Side-chain swaps in a nanobody against an X8 domain-containing protein

The target was an X8 domain-containing protein from Liliopsida, or possibly one domain of it: MASHAGRLLLLLALAAALAGRSEGAWCVCRPDLPDATLQRTLDYACGSAADCKPIQRNAACFAPDTVKAHCSYAVNSYYQRSGQNPLACVFSSTAVISSTDPSTNGCKYPATPRIVEH

The starting binder was a nanobody, numbered here sequentially along its chain: QVQLVESGGGLVQAGDSLRLSCAASGRTSSINAMGWFRQAPGKERERVASINTGTGGTDYADSVKGRFTISRDNAKRTLYLQMNTLKPEDTAVYYCAALVGLTDTYWGQGTQVTVSS

Structure prediction before any mutation:
Amino acid sequence: MASHAGRLLLLLALAAALAGRSEGAWCVCRPDLPDATLQRTLDYACGSAADCKPIQRNAACFAPDTVKAHCSYAVNSYYQRSGQNPLACVFSSTAVISSTDPSTNGCKYPATPRIVEH
Amino acid sequence: QVQLVESGGGLVQAGDSLRLSCAASGRTSSINAMGWFRQAPGKERERVASINTGTGGTDYADSVKGRFTISRDNAKRTLYLQMNTLKPEDTAVYYCAALVGLTDTYWGQGTQVTVSS
Repeated sequence: MASHAGRLLLLLALAAALAGRSEGAWCVCRPDLPDATLQRTLDYACGSAADCKPIQRNAACFAPDTVKAHCSYAVNSYYQRSGQNPLACVFSSTAVISSTDPSTNGCKYPATPRIVEH
Repeated sequence: QVQLVESGGGLVQAGDSLRLSCAASGRTSSINAMGWFRQAPGKERERVASINTGTGGTDYADSVKGRFTISRDNAKRTLYLQMNTLKPEDTAVYYCAALVGLTDTYWGQGTQVTVSS
């Protein structure tokens, strides 16, 4: 059982960490890799935990219709559904964590907002 | 369900090598990824290297690329980190982590690595 001082320090450390953190993080595919390589990553993510409905035809994130864009959406969906798990952006070195929001006009990538203490 | 025990840490001189081991036990068949993280005093824990157990794909922090190698012996259920050309900046507690399912992360208790000049 933590002391009153220990509990207070823990609460202050948690609040400071959350309050001082930058905006969320995304997992995106590397744009310099061949489509064939990125297609395998896309297929893996969509066959696993990603929600790939938004990149299907007639959905909000179908455009641009490129493997690179669809790969990024898929790995990010996987990553965010994991709760931004630190081990969930591991796609054979085809994806990287980015602090830059990859959303475009018309296609909003999911993000898991950081918890704000009240 | 999953227990992780690190070993192989210690005190070494700059330029030395060390190999960390992480023995996994329990219901290890559902581990989807594993990795090494480190935390230096006064700093936040950072990812060092990770491996997807399904594809075998690896990823490294920029600060350790070319010096550290993550590997896994599936038969022994052991994760390794080969650390070459160690620098004082590598001094930290090193933690093994495993992702079970999509959201469940298990952590070891850590092993201290200290690199003196």

All structures and effects on binding were computed, not measured.

The first mutant carried A98M and L102R, both in CDR3. Binder A98 had only grazed target L87, while L102 lay against target A49, Y78, R81 and S82. The pair was predicted to be unfavorable for binding relative to the starting design, which served as the first reference. The mutant could not be placed reliably on the target. Methionine may have been too long, or arginine may have been repelled by target R81.

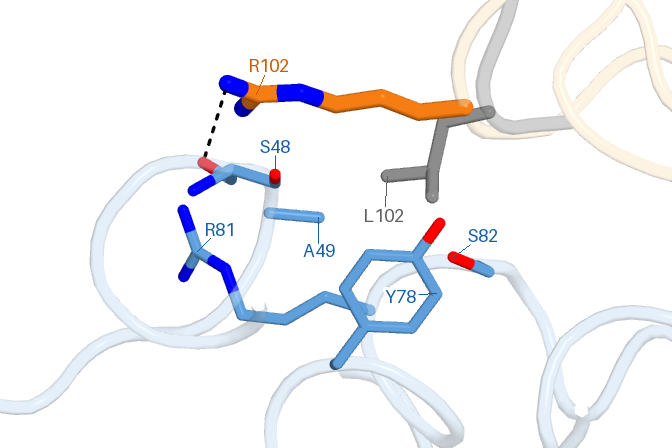
L102R near target S48, A49, Y78, R81 and S82, with the old side chain gray, the new one orange and the target's residues blue. The close-ups each come from a single predicted structure, whose polar contacts are dashed; some don't hold up in repeat predictions, and the text doesn't count them.

The next mutant combined D59F in CDR2 with L102V, again altering the leucine beside target Y78. Binder D59 had made only faint contact with target C89, S93 and A95. As a result of these swaps, predicted affinity was lost, and the reference stood. No dependable binding arrangement emerged. Valine has less reach than leucine and phenylalanine cannot hydrogen-bond to the nearby backbone, so either could have contributed.

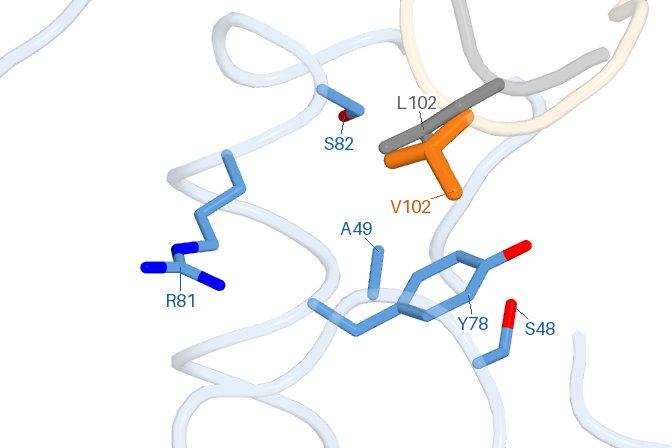
L102V beside target S48, A49, Y78, R81 and S82.

G54D and D59Q were then made together in CDR2. Binder G54 had no lasting contact with the target, and D59 sat loosely near target C89, S93 and A95. The model expected binding to rise sharply, and this mutant became the reference. D54 rested against target Y44 and hydrogen-bonded to it. Q59 hydrogen-bonded to the backbone of target C89 and A95 and leaned on V90, plausibly because glutamine is longer than aspartate and can donate as well as accept. Binder T55 settled against target F91 and S92, trading its hydrogen bond to S92 for one to the F91 backbone, while binder N52 lost its bond to the V90 backbone. Either swap, or both, could have driven the gain.

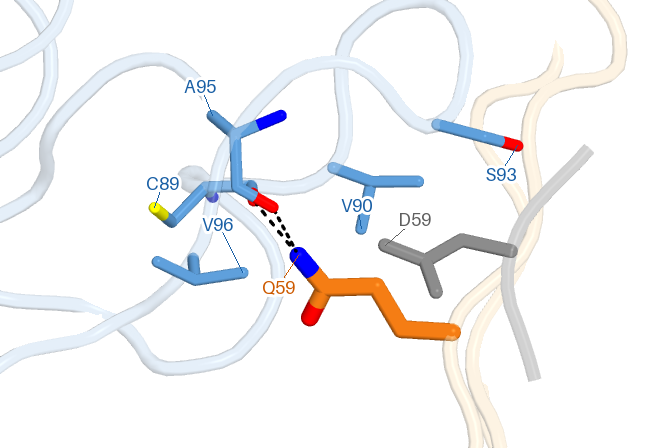
D59Q among target C89, V90, S93, A95 and V96.

The following mutant paired Q59D with L102I. Binder Q59 had bonded to the backbone of target C89 and A95, and L102 had touched target A49, Y78, R81 and S82. Against the reference, the computed outcome was strongly negative for binding, so neither swap was kept. I102 had the same neighbors as leucine, but D59 only skimmed the target, and the hydrogen bonds of binder N52 and T55 reverted to their starting pattern. This pointed toward the loss of glutamine, although a cost from isoleucine could not be excluded.

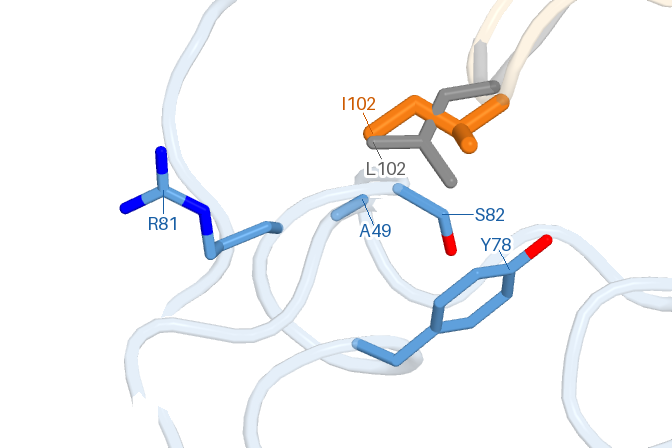
L102I beside target A49, Y78, R81 and S82.

G57E in CDR2 was tried with T105A in CDR3. Binder G57 had brushed the target loop from V90 to S93, and T105 had hydrogen-bonded to target N85. After these swaps, the binder was predicted to show a large loss in affinity relative to the reference. Its position on the target became uncertain. Alanine lacks the hydroxyl for the N85 bond, and glutamate may have crowded a spot suited to glycine.

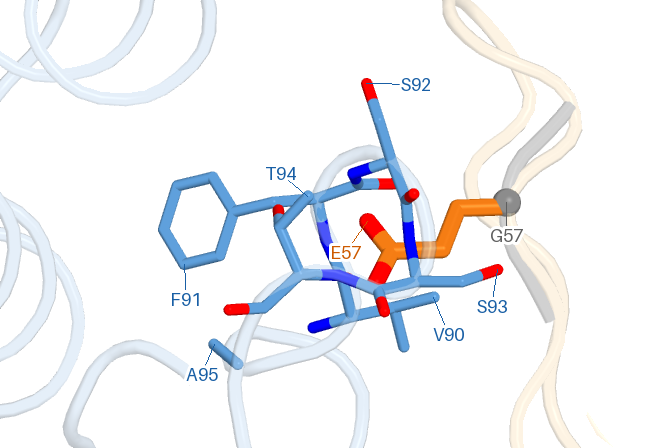
G57E, laid onto the earlier design's pose, with target V90, F91, S92, S93, T94 and A95.

Next came N52G in CDR2 and L99Y in CDR3. Binder N52 had rested on target V90, and L99 on target N85, L87 and A88. In the prediction, the pair seemed to hurt binding badly, and it was dropped. The model found no convincing complex. Glycine removed the side chain that met V90, while tyrosine may have been too bulky for the space beside L87.

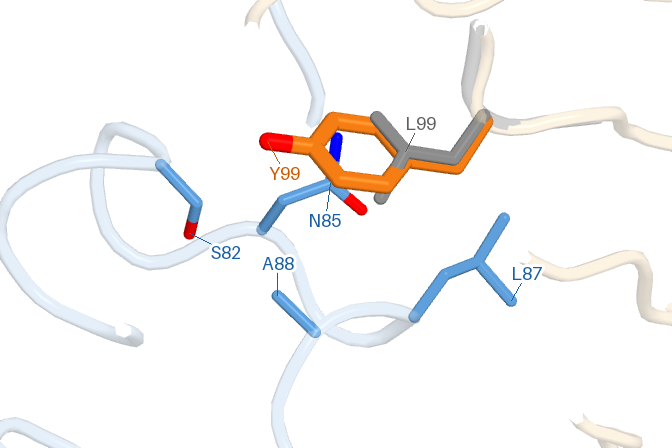
L99Y, laid onto the earlier design's pose, with target S82, N85, L87 and A88.

Another mutant carried M34I in CDR1 and A98N in CDR3, two binder positions at the edge of contact with target L87. These swaps were predicted to be highly unfavorable for binding and were not retained. The docking was unreliable, and such slight original contacts explained little. Position 34 usually faces the nanobody's core, so a disturbance of the binder's own packing was one possibility.

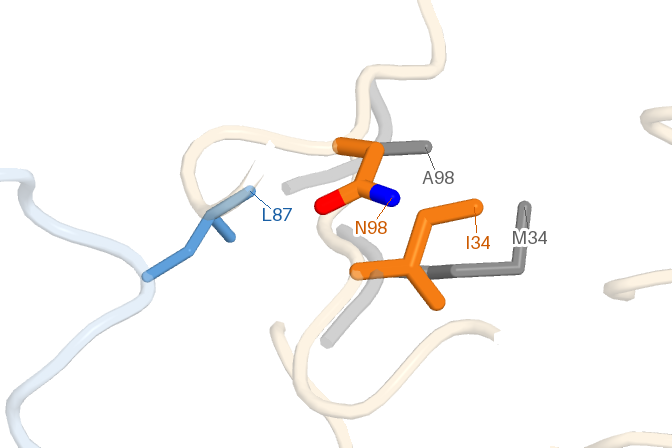
A98N and M34I, laid onto the earlier design's pose, near target L87.

S50G in CDR2 was combined with A97V in CDR3. Binder S50 had lightly touched target L87 and V90, and A97 had just reached L87. As a result of the swaps, much of the predicted affinity was lost, leaving the reference unchanged. No binding mode could be trusted, and again the contacts offered no clear cause. Glycine might have loosened the base of CDR2, or valine crowded that of CDR3.

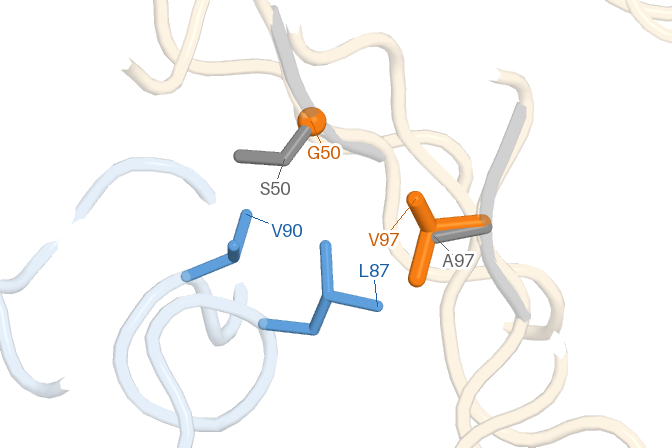
S50G and A97V, laid onto the earlier design's pose, near target L87 and V90.

L102V was then revisited alongside N52D. Binder L102 had lain against target A49, Y78, R81 and S82, and N52 against target V90. The model expected binding to fall steeply, and the mutant was set aside. It had no well-defined position on the target. Aspartate put a charge next to nonpolar V90, which may have been costly. Valine had now appeared in two weaker mutants, but never alone.

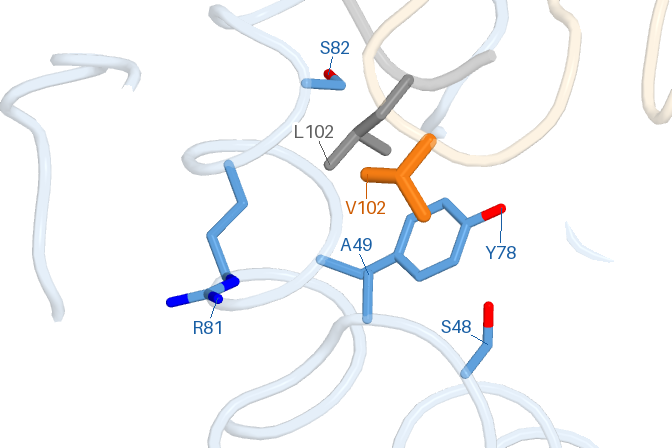
L102V near target S48, A49, Y78, R81 and S82.

The next swaps were T55R and L99G. Binder T55 had nestled against target F91 and S92, bonding to the F91 backbone, while L99 had met target N85, L87 and A88. The computed outcome was strongly negative for binding compared with the reference, which was kept. The complex could not be modelled with confidence. Arginine was probably a poor substitute for a compact hydroxyl side chain, and glycine left nothing to cover L87.

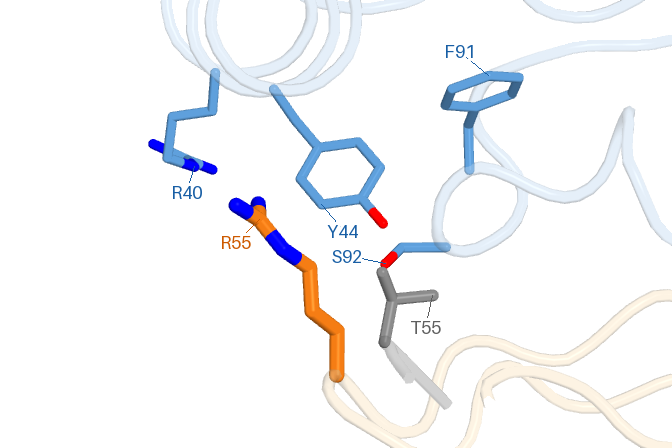
T55R near target R40, Y44, F91 and S92.

A33S in CDR1 was tested with G57L. Binder A33 had sat against target L87, and G57 had skirted target V90 to S93. After these swaps, the binder was expected to show far lower affinity than the reference, and both were discarded. Where it would sit was unclear. Serine brought a polar group to a hydrophobic contact, and leucine, like glutamate earlier, may have lacked room at position 57.

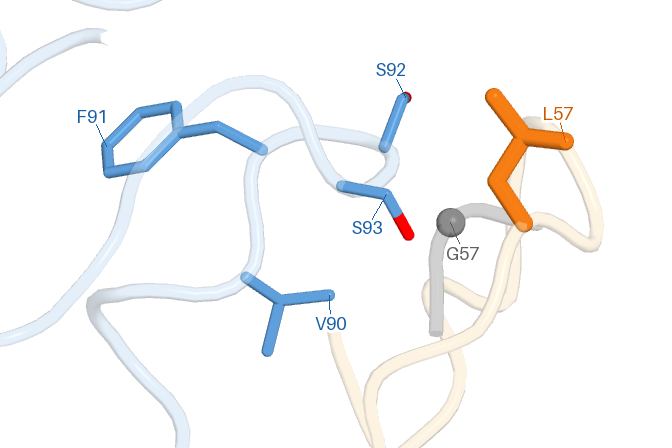
G57L beside target V90, F91, S92 and S93.

I51T in CDR2 was paired with L102Y. Binder I51 had scarcely reached target V90, whereas L102 was in contact with target A49, Y78, R81 and S82. In the prediction, the pair seemed to help binding, and it became the reference. T51 remained peripheral. Y102 lay against target S48, A49 and Y78, leaving R81 and S82, and binder T103 also lost contact with S82. Binder N52 gained contact with target F91, and G57 formed a backbone-to-backbone hydrogen bond with it. A ring may have suited the surface beside Y78, though T51 could also have helped by adjusting CDR2.

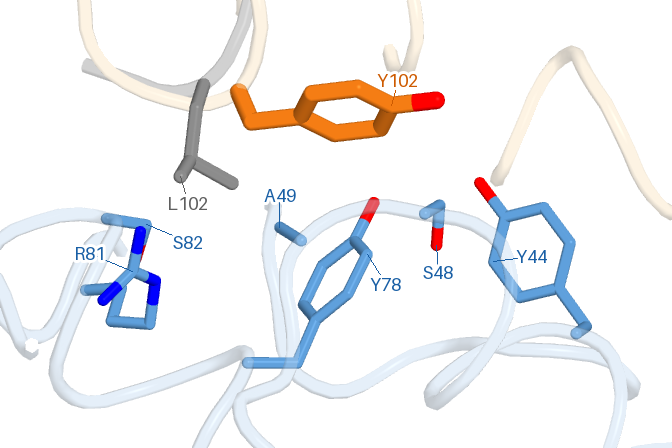
L102Y among target Y44, S48, A49, Y78, R81 and S82.

The same positions were changed again with T51I and Y102H. Binder T51 had been marginal to target V90, and Y102 had covered target S48, A49 and Y78. These swaps were predicted to be favorable for binding, and the mutant became the reference. I51 stayed marginal, while H102 kept the tyrosine's neighbors and added a hydrogen bond to target Y78. Binder framework residue R47 gained contact with target P86, and the G57 backbone bond disappeared. With isoleucine restored, this design differed from the G54D/D59Q reference only by L102H, so histidine accounted for the predicted gain over that design. Its ring probably supplied both a flat surface and a well-placed polar nitrogen.

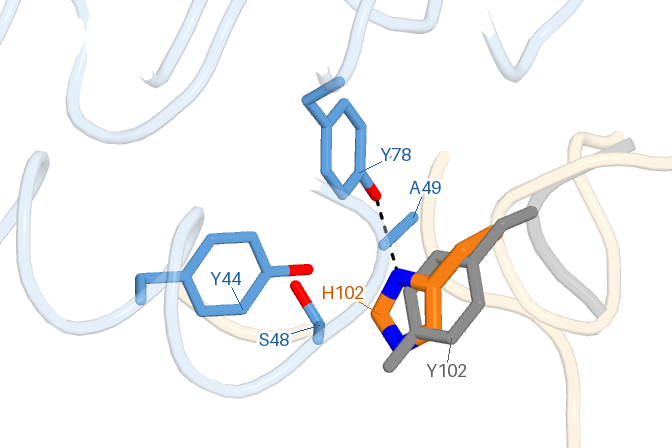
Y102H beside target Y44, S48, A49 and Y78.

The adjacent swaps G57P and T58G followed. Binder G57 had lain lightly along target V90 to S93, and T58 had made a backbone hydrogen bond with S93. As a result of the pair, a great deal of predicted affinity was lost, and the reference stood. P57 took over the backbone bond to S93, G58 hardly met the target, and binder N52 bonded to target S92. However, binder D54 lost its hydrogen bond to target Y44, N52 left F91, and R47 left P86. Moving glycine and introducing rigid proline probably reshaped CDR2.

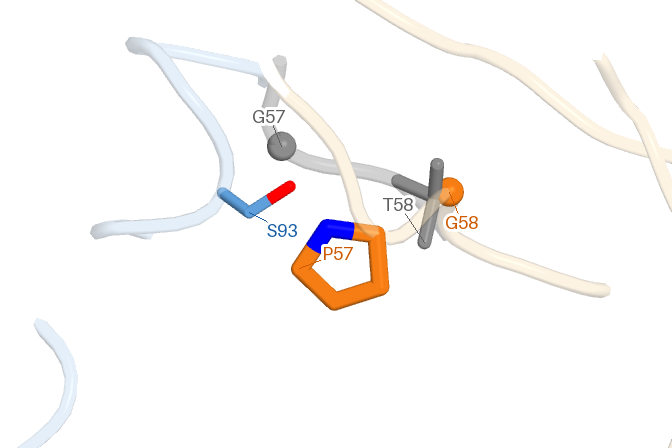
G57P and T58G near target S93, with the old binder laid onto the new pose.

T55D was then combined with G57L. Binder T55 had touched target Y44, F91 and S92 and bonded to the F91 backbone, with G57 just off the same loop. The model expected binding to fall far below that of the reference, so neither swap was adopted. It gave no credible placement. Aspartate lacked threonine's hydroxyl and added a negative charge next to binder D54. Every replacement of G57 had accompanied a large predicted loss, although always with a second swap.

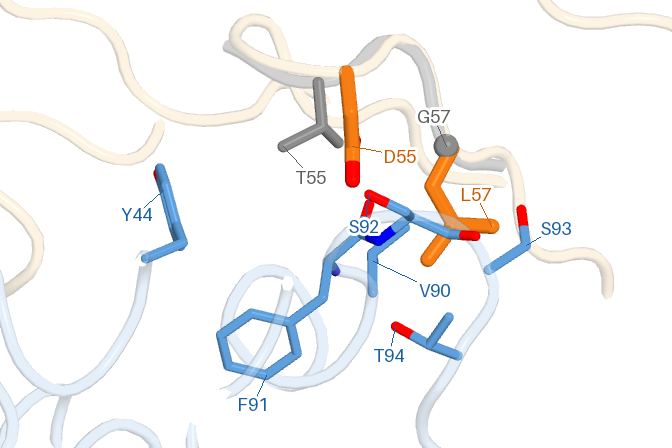
T55D and G57L, laid onto the earlier design's pose, with target Y44, V90, F91, S92, S93 and T94.

A further mutant carried T58N and T105I. Binder T58 had a backbone hydrogen bond with target S93, and T105 a hydrogen bond to target N85. The computed outcome was strongly negative for binding, and the reference was retained. N58 preserved the S93 bond. I105 lay against target N85, P86 and L87 without hydrogen-bonding, while binder A33 lost contact with L87 and R47 with P86. As with alanine at position 105, the missing hydroxyl may have mattered, though N58 could have shared the cost.

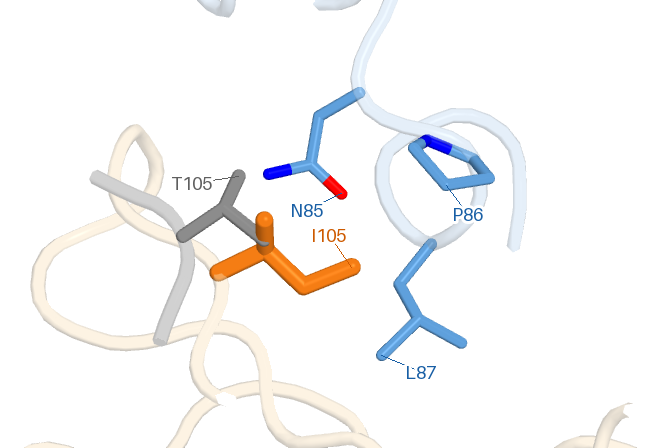
T105I against target N85, P86 and L87.

A98L and L99F enlarged neighboring CDR3 residues. Binder A98 had been at the fringe of target L87, and L99 had fitted against L87 and A88. After these swaps, the binder was predicted to show a large loss in affinity, and the reference did not change. The modelled complex was too uncertain to reveal contacts. Together with the earlier mutants, this suggested little spare room at position 98 and a need for leucine's intermediate size at 99.

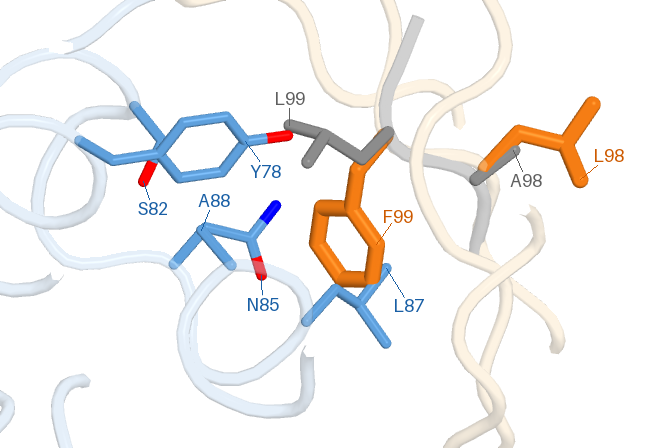
L99F and A98L, laid onto the earlier design's pose, with target Y78, S82, N85, L87 and A88.

D54F was tried with H102L. Binder D54 had touched and hydrogen-bonded to target Y44, while H102 had bonded to target Y78 and touched S48 and A49. In the prediction, the pair seemed to hurt binding severely, and it was not kept. F54 only glanced off Y44, and binder T55 and N52 lost contact with target Y44 and F91, respectively. L102 returned to its original neighbors, and binder T103 to target S82. Leucine was already predicted to be weaker than histidine here, and the loss of the Y44 bond probably added to the cost.

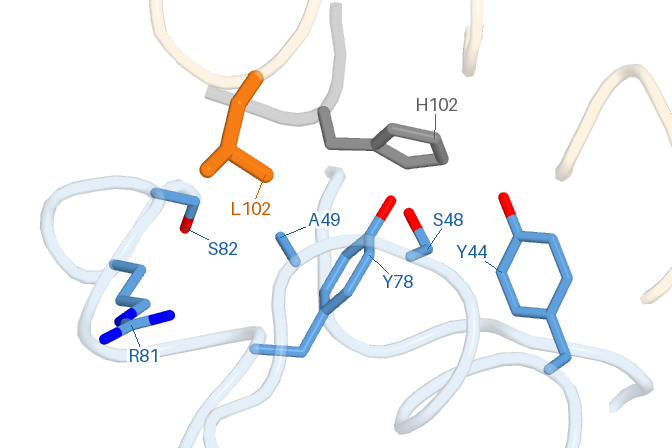
H102L among target Y44, S48, A49, Y78, R81 and S82.

The best design overall carried G54D, D59Q and L102H, had a confidently modelled interface, and was predicted to bind far better than the start: QVQLVESGGGLVQAGDSLRLSCAASGRTSSINAMGWFRQAPGKERERVASINTDTGGTQYADSVKGRFTISRDNAKRTLYLQMNTLKPEDTAVYYCAALVGHTDTYWGQGTQVTVSS

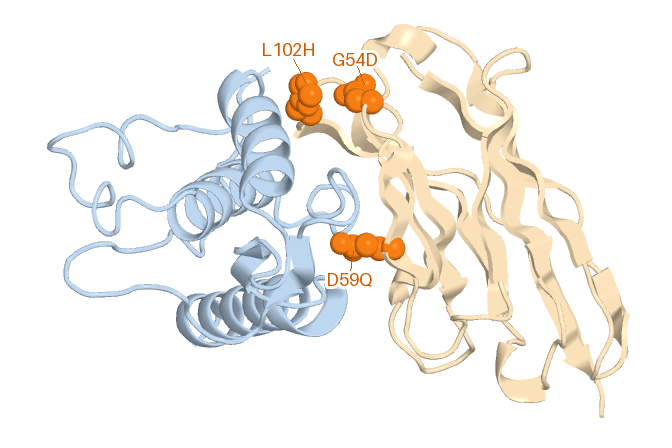
The whole final complex, with the target pale blue, the binder pale orange and the side chains that differ from the start as orange spheres.

The predictions favor a binder that follows the target loop from N85 to S93 and hydrogen-bonds to the helical residues Y44 and Y78. Target P86, L87 and A88 call for close nonpolar contact, supplied by binder A33, F37, L99 and the side chain of R47, with the hydroxyl of T105 available for target N85. The rest of the loop favors polar partners in CDR2: N52 against target V90 and F91, T55 bonding to the F91 backbone, the T58 backbone meeting S93, and Q59 reaching the backbone of C89 and of A95 in the adjoining strand. Aspartate at binder position 54 suits target Y44. The best-supported single choice is histidine at 102, a small polar ring that lies against target S48 and A49 and bonds to Y78.

The predictions argue against replacing binder G57, enlarging A98, making L99 aromatic or removing its side chain, placing a charge at 52 or 55, shortening Q59 to aspartate, and giving up the hydrogen-bonding groups at 54, 102 or 105. Since these swaps were made in pairs, most of those cautions remain inferences.